The starting design is a nanobody modelled against a DUF3846 domain-containing protein from Priestia aryabhattai. Its CDR2 loop lies along a target helix, while CDR3 covers a largely hydrophobic patch between that helix and the neighbouring strands. All structures and changes in binding here come from computation, not measurement.

Target sequence: MLKVIIVEPNEMPYVREIGDGLYCMRKIVGGYIECVNLGIGLTLVCNEEGKLNGLPPNRIVGGDVIAGTFFLTKREANTGDFVDLSELEIEMLMNDFCEFVIGR

Starting nanobody: QVQLQESGGGLVQAGGSLRLSCAGSGRSLSSFTNAWFRQAPGKEREFVSSIYRGGTSAVYRDSVKGRFTIARDNAANAVYLQMNSLKPEDTAVYYCAAIRIVTRELYWGQGTQVTVSS

Modelled complex:
């Protein structure tokens, strides 16, 4: 199980434990995954073709529109493995992503 | 953009105290989550404490709770880390950071060395 933050369009972000396999990740984003590095080990996982597949706009992150549901996670620097977000990382990310950038 | 400069590090005996300062220039630090990280030789940089963007709520790594206090002074455009009851395990280079993950903005200072001897 992997502790992540789920961000749905027009919704407040929330903490969830998910299966740590590719199947679970693909279910959450609705397709093949794309990983975007956010610095300090933090990673955004979204639908690779979200805009092409017409998923709703969600957030603007670093000037780019992220379409559809995405989740925030952490990757181990040496292995690239997905690992749990710490309580401290969760609070920082929740604070940052609590605003609705597109449409509000 | 934002430039950060740490100061206040040094050598201190176990049980002692130090106050680290992080001076910001360019933009107001209150526009960011302000954080302290530390890195001991041969280890990964680890989170120590943060104060949230636009607020006063603070977060601490478990191992420093009750010993360290983070504060932001908007008039001075500075962030502080008061470190009390220091332990040899606290020995590290301490880095100040200004963070806004949603805009992919991450600014680091050059670091200040803290050495705690037993």
């Amino acid at each position: 199980m992997l502790k992540v933050i789920i961000v749905e369009p027009n919704e407040m972000p929330y903490v969830r434990e998910i299966g740590d396999g590719l199947y679970c990740m693909r279910k959450i984003v609705g397709g093949y995954i794309e990983c975007v590095n956010l610095g300090i080990g933090l990673t955004l996982v979204c639908n690779e073709e979200g805009k092409l597949n017409g998923l709703p706009p969600n957030r603007i992150v670093g000037g780019d529109v992220i379409a559809g549901t995405f989740f925030l996670t952490k990757r181990e620097a040496n292995t690239g493995d997905f690992v749990d977000l710490s309580e401290l990382e969760i609070e920082m990310l929740m604070n940052d992503f609590c605003e609705f950038v597109i449409g509000r | 953009q934002v430039q950060l400069q740490e100061s206040g590090g040094g050598l201190v005996q176990a049980g002692g105290s130090l106050r680290l300062s992080c001076a910001g220039s360019g933009r107001s630090l209150s526009s960011f989550t302000n954080a302290w990280f530390r890195q001991a030789p041969g280890k990964e940089r680890e989170f120590v404490s943060s104060i949230y963007r636009g607020g006063t709520s603070a977060v601490y790594r478990d191992s420093v709770k009750g010993r360290f206090t983070i504060a932001r002074d908007n008039a001075a455009n500075a962030v502080y880390l008061q470190m009390n009851s220091l332990k040899p395990e606290d020995t590290a280079v301490y880095y100040c950071a200004a963070i806004r993950i949603v805009t992919r903005e991450l600014y680091w200072g050059q670091g200040t060395q803290v050495t705690v001897s037993s």

Numbering runs sequentially along each chain, not by an antibody scheme. Substituted residues always belong to the binder, and the residues they touch belong to the target. Each variant is built on and compared with the reference, the best design so far.

We begin with methionine in place of Ile99, lysine in place of Arg100 and lysine in place of Arg104, all in CDR3. Ile99 rests on Met92, Arg100 grazes Asp96 and Glu99, and Arg104 lies against Leu38, Val61 and Gly62 while hydrogen bonding to the Asn37 backbone. Predicted affinity is flat. Met99 still meets Met92, while Lys104 loses Val61 and the hydrogen bond, which suggests that bond is dispensable.

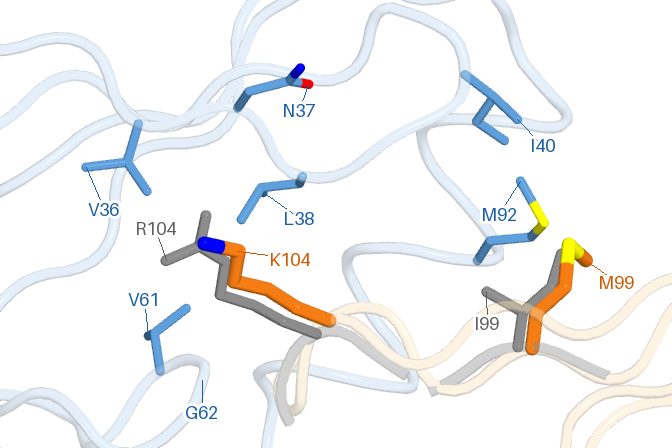
Lysine for Arg104 and methionine for Ile99 near target Asn37, Leu38, Val61 and Met92, with old side chains gray, new ones orange and target residues blue. Throughout, dashed lines are the polar contacts of just the one model drawn; the text counts only contacts that most of the models share.

Next comes glycine in place of Val102, which touches Asp96 and Phe97 and uses its backbone to hydrogen bond with Asp96 and the Gly62 backbone. With this substitution, the binder is predicted to bind less well. No reliable pose emerges. Glycine removes the side chain and may leave the loop too flexible to hold those bonds.

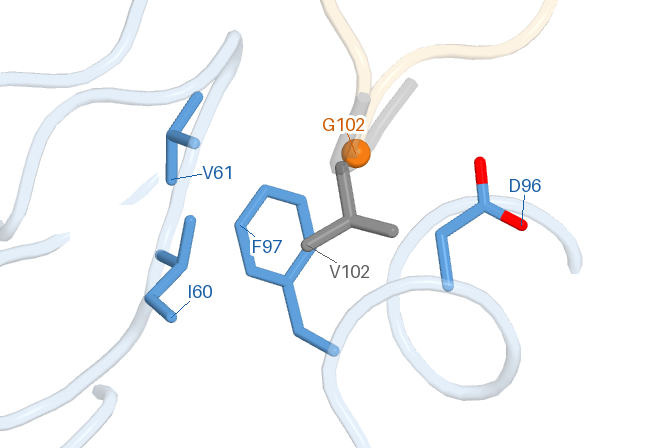
Glycine for Val102, with target Val61, Asp96 and Phe97.

Another variant puts alanine in place of Val102, leucine in place of Ile99, on Met92, and glycine in place of Thr103, which brushes Gly62. Together they seem not to matter for predicted binding. Leu99 has no stable contact, but Ala102 keeps valine's backbone bonds and both its neighbours. A methyl group may therefore be enough at 102.

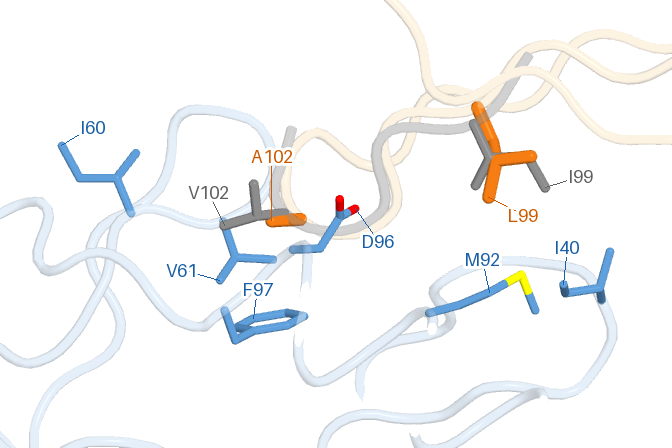
Alanine for Val102 and leucine for Ile99, with target Met92, Asp96 and Phe97.

Now take isoleucine in place of Arg104, the residue spanning the Asn37 backbone, Leu38, Val61 and Gly62. This variant's affinity is estimated to be higher than the reference's, and it becomes the reference. Ile104 gives up the hydrogen bond but keeps the other contacts, and binder Arg53 gains a salt bridge to Asp96. This greasy surface probably suits a branched hydrocarbon better than a long, charged arginine or lysine.

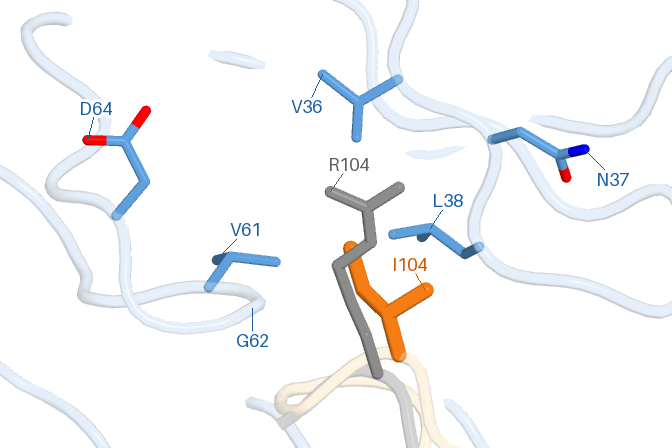
Isoleucine for Arg104, with target Asn37, Leu38, Val61 and Gly62.

In CDR2, asparagine in place of Arg53 changes a residue that forms salt bridges with Asp96 and Glu99. The predicted affinity stays level. Asn53 hydrogen bonds to Asn95 instead. The bridges may be worth little, as is common where water competes for the charges.

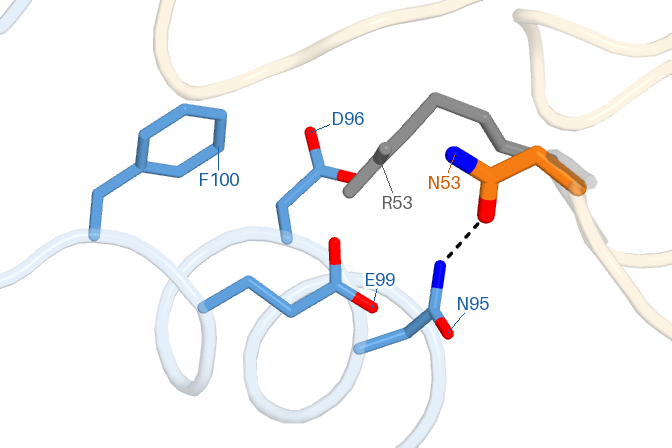
Asparagine for Arg53, with target Asn95, Asp96 and Glu99.

Histidine in place of the same salt-bridging Arg53 is combined with asparagine in place of Val59, which sits on Leu88, and leucine in place of Arg100, now against Phe100. If these are made, weaker binding is expected. The complex cannot be placed with confidence. A polar residue facing Leu88 is one possible cause, but the three effects cannot be separated.

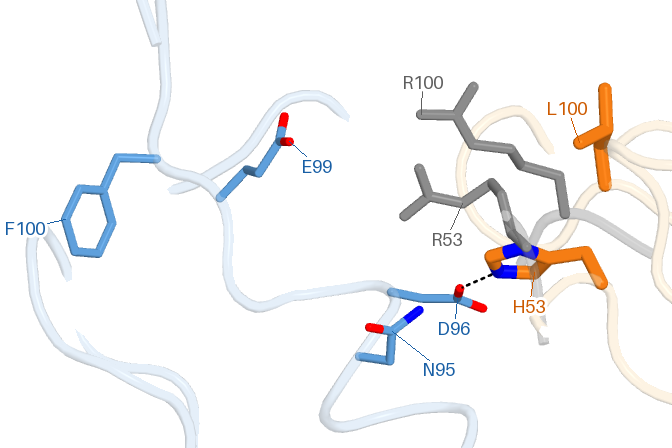
Histidine for Arg53 and leucine for Arg100, with target Asp96, Glu99 and Phe100.

The following variant has leucine in place of Arg53, serine in place of Thr103 and tyrosine in place of Leu106. The old residues respectively pair with Asp96 and Glu99, skim Gly62 and lean on Ile40. The set appears to make little difference to predicted binding. Leu53 and Ser103 hardly reach the target, while Tyr106 covers Leu38, Gly39 and Ile40 and hydrogen bonds to the Leu38 backbone. Gains and losses may cancel, or each may be small.

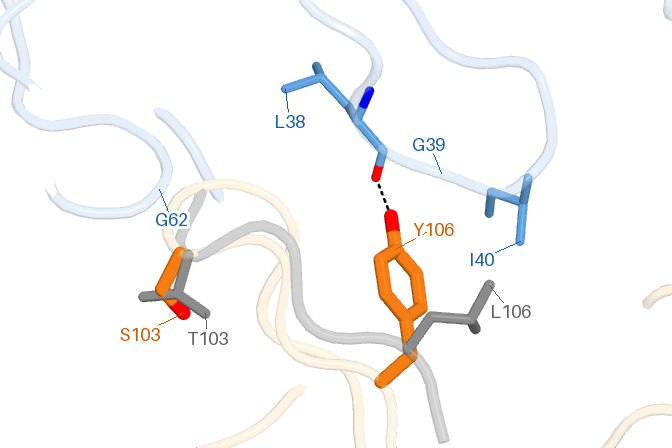
Tyrosine for Leu106 and serine for Thr103, with target Leu38, Gly39, Ile40 and Gly62.

Consider leucine in place of Tyr52, whose ring lies on Glu91 and Met92 and which hydrogen bonds to Glu91. The estimated affinity is far higher than the reference's, so this substitution is carried forward. Leu52 touches both residues without the hydrogen bond. Binder Thr33 and Ile99 gain contact with Met92, and Arg53 bonds to Asn95. The smaller side chain plausibly lets the nanobody settle closer to the helix.

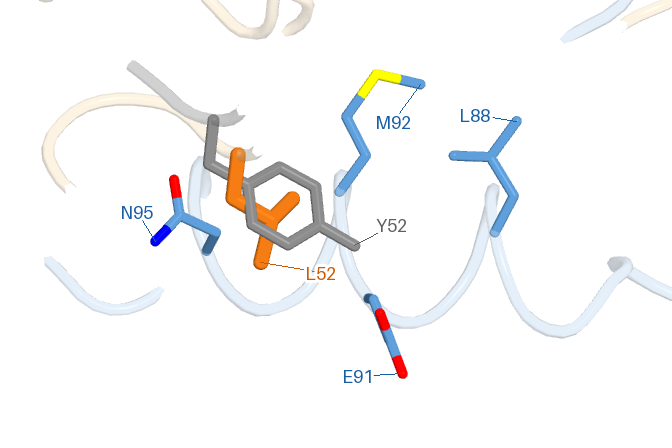
Leucine for Tyr52, with target Leu88, Glu91, Met92 and Asn95.

Alanine in place of Thr33 and leucine in place of Ile99 alter two residues on Met92. They come with tryptophan in place of Val102, beside Gly62, Asp96 and Phe97. Predicted affinity falls steeply, and no dependable pose is found. Tryptophan may be too bulky where valine and alanine fit, although disturbed packing around Met92 could also contribute.

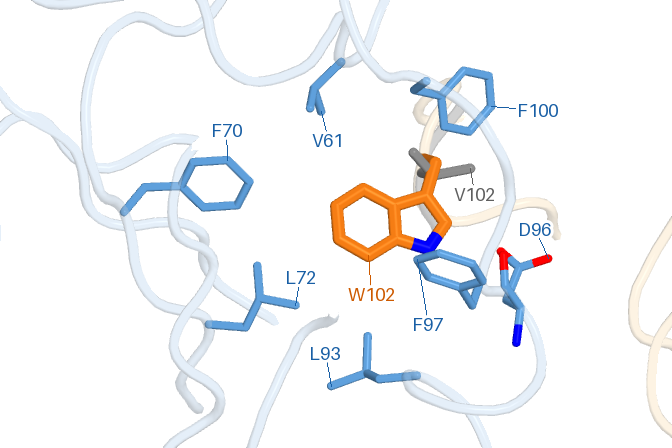
Tryptophan for Val102, with target Val61, Leu93, Asp96, Phe97 and Phe100.

Glutamate in place of Leu106 changes the residue covering Gly39 and Ile40. If it is made, the binder is expected to bind less well. Glu106 only grazes that pair, and binder Ile99 loses Met92. A carboxylate is probably a poor substitute for leucine's nonpolar cover.

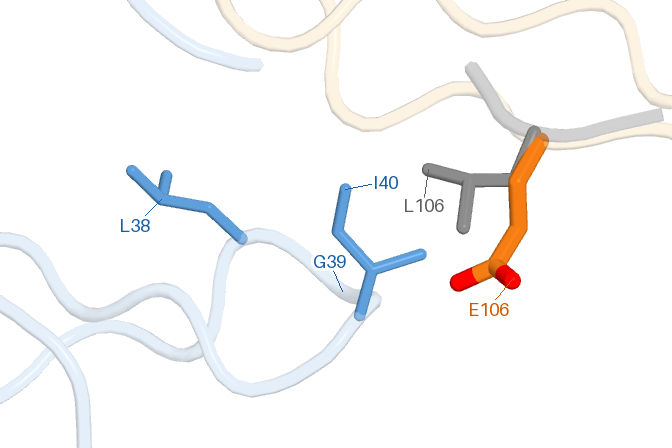
Glutamate for Leu106, with target Leu38, Gly39 and Ile40.

Arginine in place of Leu106 brings the opposite charge to Gly39 and Ile40. It seems to hurt predicted binding. Arg106 touches Gly39 and hydrogen bonds to the Leu38 backbone, but leaves Ile40, and binder Ile99 again loses Met92. Since tyrosine kept Ile40 in a tolerated variant, lost packing is a likelier explanation than the sign of the charge.

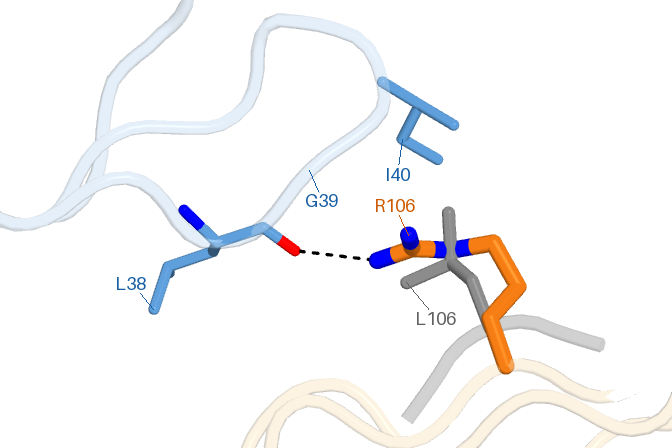
Arginine for Leu106, with target Leu38, Gly39 and Ile40.

The next variant has leucine in place of Ile99, phenylalanine in place of Ile101 and alanine in place of Leu106. Ile99 touches Met92, Leu106 touches Gly39 and Ile40, and Ile101 sits among Leu38, Leu42, Met92, Leu93 and Phe97, with a backbone bond to Asp96. Affinity is estimated to exceed the reference's, and all three are kept. Phe101 trades Phe97 for Ile40 and closer contact with Asp96. Ala106 loses its hold on the target, but Leu99 and the binder's framework Phe37 now meet Ile40. The ring may fill the patch better, while the new cover on Ile40 may make Leu106 unnecessary.

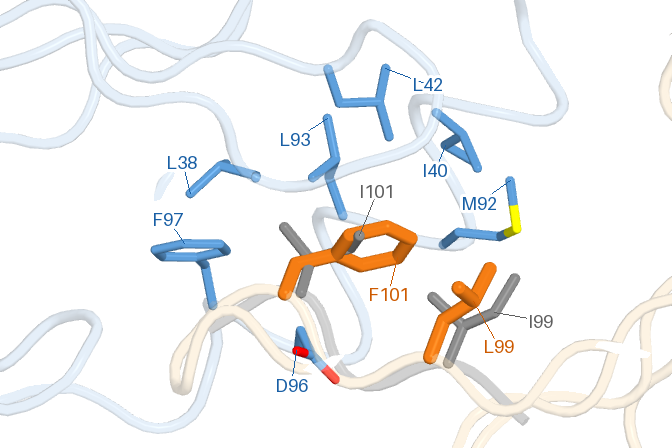
Phenylalanine for Ile101 and leucine for Ile99, with target Leu38, Ile40, Leu42, Met92 and Leu93.

Glutamate in place of Leu52 and glutamate in place of Arg100 are then joined by isoleucine in place of Phe101. Leu52 lies on Met92 and Asn95, Arg100 now bridges to Asp96 and Glu99, and Phe101 occupies the hydrophobic patch. Predicted affinity drops sharply, with no trustworthy pose. Two new negative charges beside an acidic helix could be repelled, and losing the ring may add to the cost.

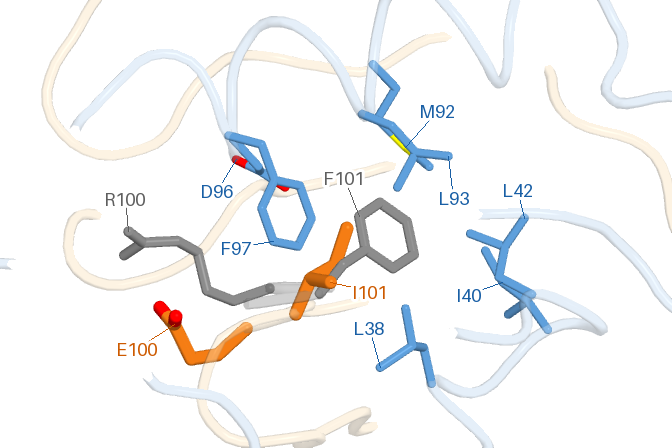
Isoleucine for Phe101 and glutamate for Arg100, with target Leu38, Ile40, Leu42, Met92 and Asp96.

Now come threonine in place of Ser31, histidine in place of Arg100 and glutamate in place of Ala106. Only Arg100 has stable contacts, its salt bridges to Asp96 and Glu99. With these substitutions, the binder is predicted to bind better, giving a new reference. His100 rests on Phe100, Thr31 makes no lasting contact, and Glu106 skims Gly39 and Ile40. Binder Val102 loses its backbone bond to Asp96. Ring against ring packing might help, but the contacts do not clearly explain the gain. Unlike before, Glu106 displaces no leucine packing.

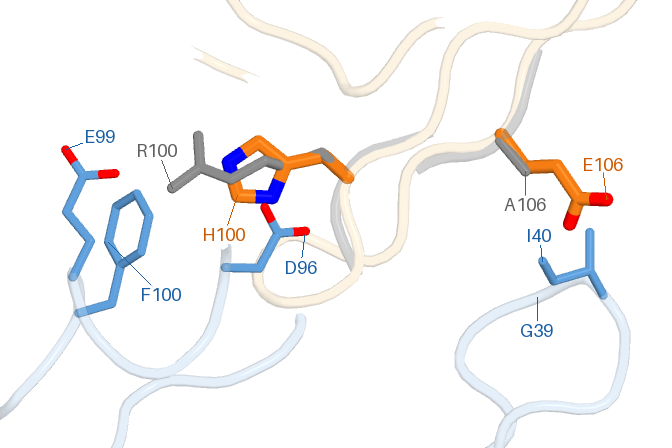
Histidine for Arg100 and glutamate for Ala106, with target Gly39, Ile40, Asp96, Glu99 and Phe100.

Serine in place of Arg53 changes a residue that now bonds to Asn95, touches Phe100 and bridges to Asp96 and Glu99. It seems not to affect predicted binding appreciably. Ser53 hydrogen bonds to Asn95 and Asp96, so, as with asparagine, neutral bonds can apparently stand in for the salt bridges.

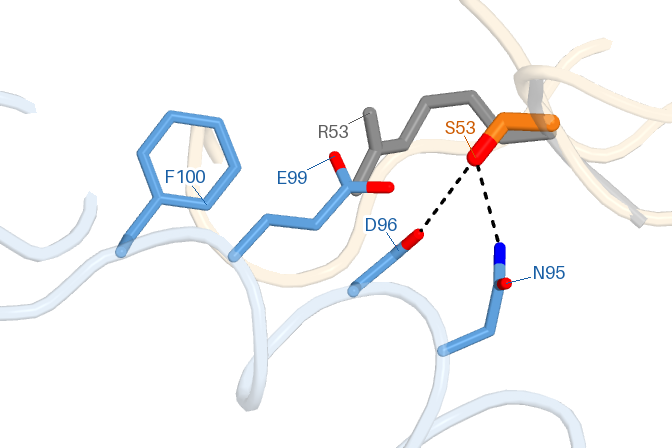
Serine for Arg53, with target Asn95, Asp96, Glu99 and Phe100.

Isoleucine in place of Phe101, on its own, alters the contact with Leu38, Ile40, Leu42, Met92, Leu93 and Asp96. The estimated affinity is far below the reference's. Ile101 keeps the backbone bond to Asp96 but reaches neither Ile40 nor Leu42. This isolates position 101 and suggests that, in this design, the ring's reach across the patch matters greatly.

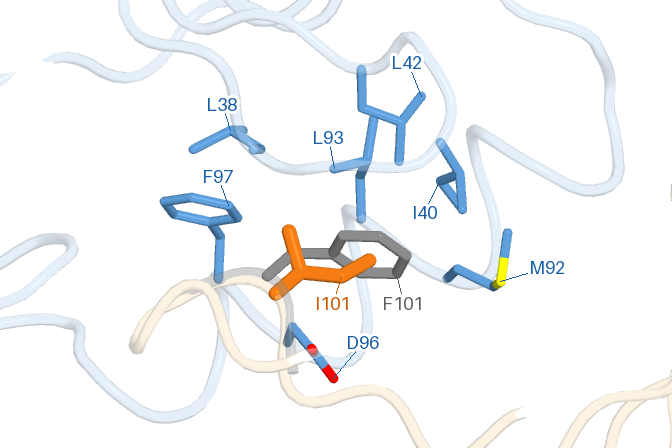
Isoleucine for Phe101, with target Leu38, Ile40, Leu42, Met92 and Leu93.

Tyrosine in place of Val59, serine in place of His100 and valine in place of Phe101 change the residues on Leu88, Phe100 and the hydrophobic patch, respectively. Predicted affinity is sharply down. Tyr59 adds a hydrogen bond to Glu91, but Ser100 leaves Phe100, Val101 misses Ile40 and Leu42, and binder Phe37 and Phe47 lose Ile40 and Met92. Given the isoleucine result, the smaller residue at 101 is the likeliest cause.

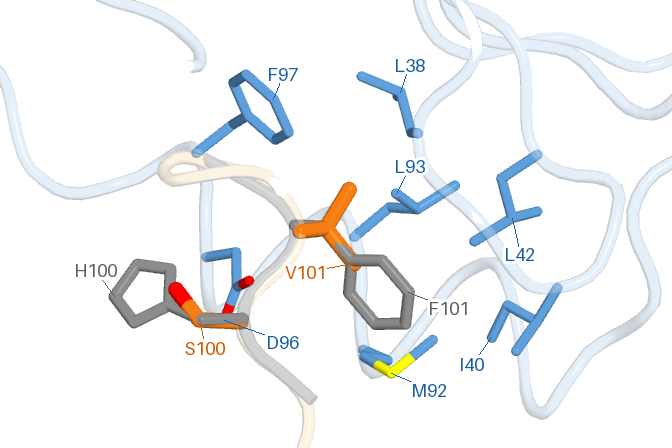
Valine for Phe101 and serine for His100, with target Leu38, Ile40, Leu42, Met92 and Asp96.

The best design overall carries Thr31, Leu52, Leu99, His100, Phe101, Ile104 and Glu106. It is predicted to bind far better than the start, and its interface is modelled with confidence.

Final nanobody: QVQLQESGGGLVQAGGSLRLSCAGSGRSLSTFTNAWFRQAPGKEREFVSSILRGGTSAVYRDSVKGRFTIARDNAANAVYLQMNSLKPEDTAVYYCAALHFVTIEEYWGQGTQVTVSS

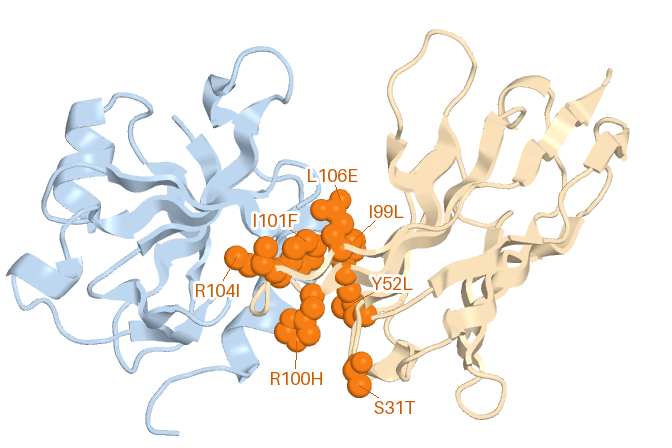
The whole final complex, with the target pale blue, the binder pale orange and side chains that differ from the start as orange spheres.

For this target, the predictions favor well-fitted hydrophobic side chains over extra hydrogen bonds. They prefer phenylalanine at binder position 101, spanning target Leu38, Ile40, Leu42, Met92 and Leu93. They also favor leucine at 52 against Met92 and isoleucine at 104 against Leu38 and Val61. Position 102 appears to need a small side chain, valine or alanine, with its backbone bonded to Gly62. Target Ile40 is best kept covered, whether from 106 or from 99 and 101. Position 53 tolerates several residues, and histidine at 100 is supported only as part of a group.

The predictions argue against shrinking Phe101, putting glycine at 102, or placing a charge at 106 while leucine there still covers Ile40. Tryptophan at 102 and glutamates at 52 and 100 also look unfavorable, though they appear only alongside other substitutions.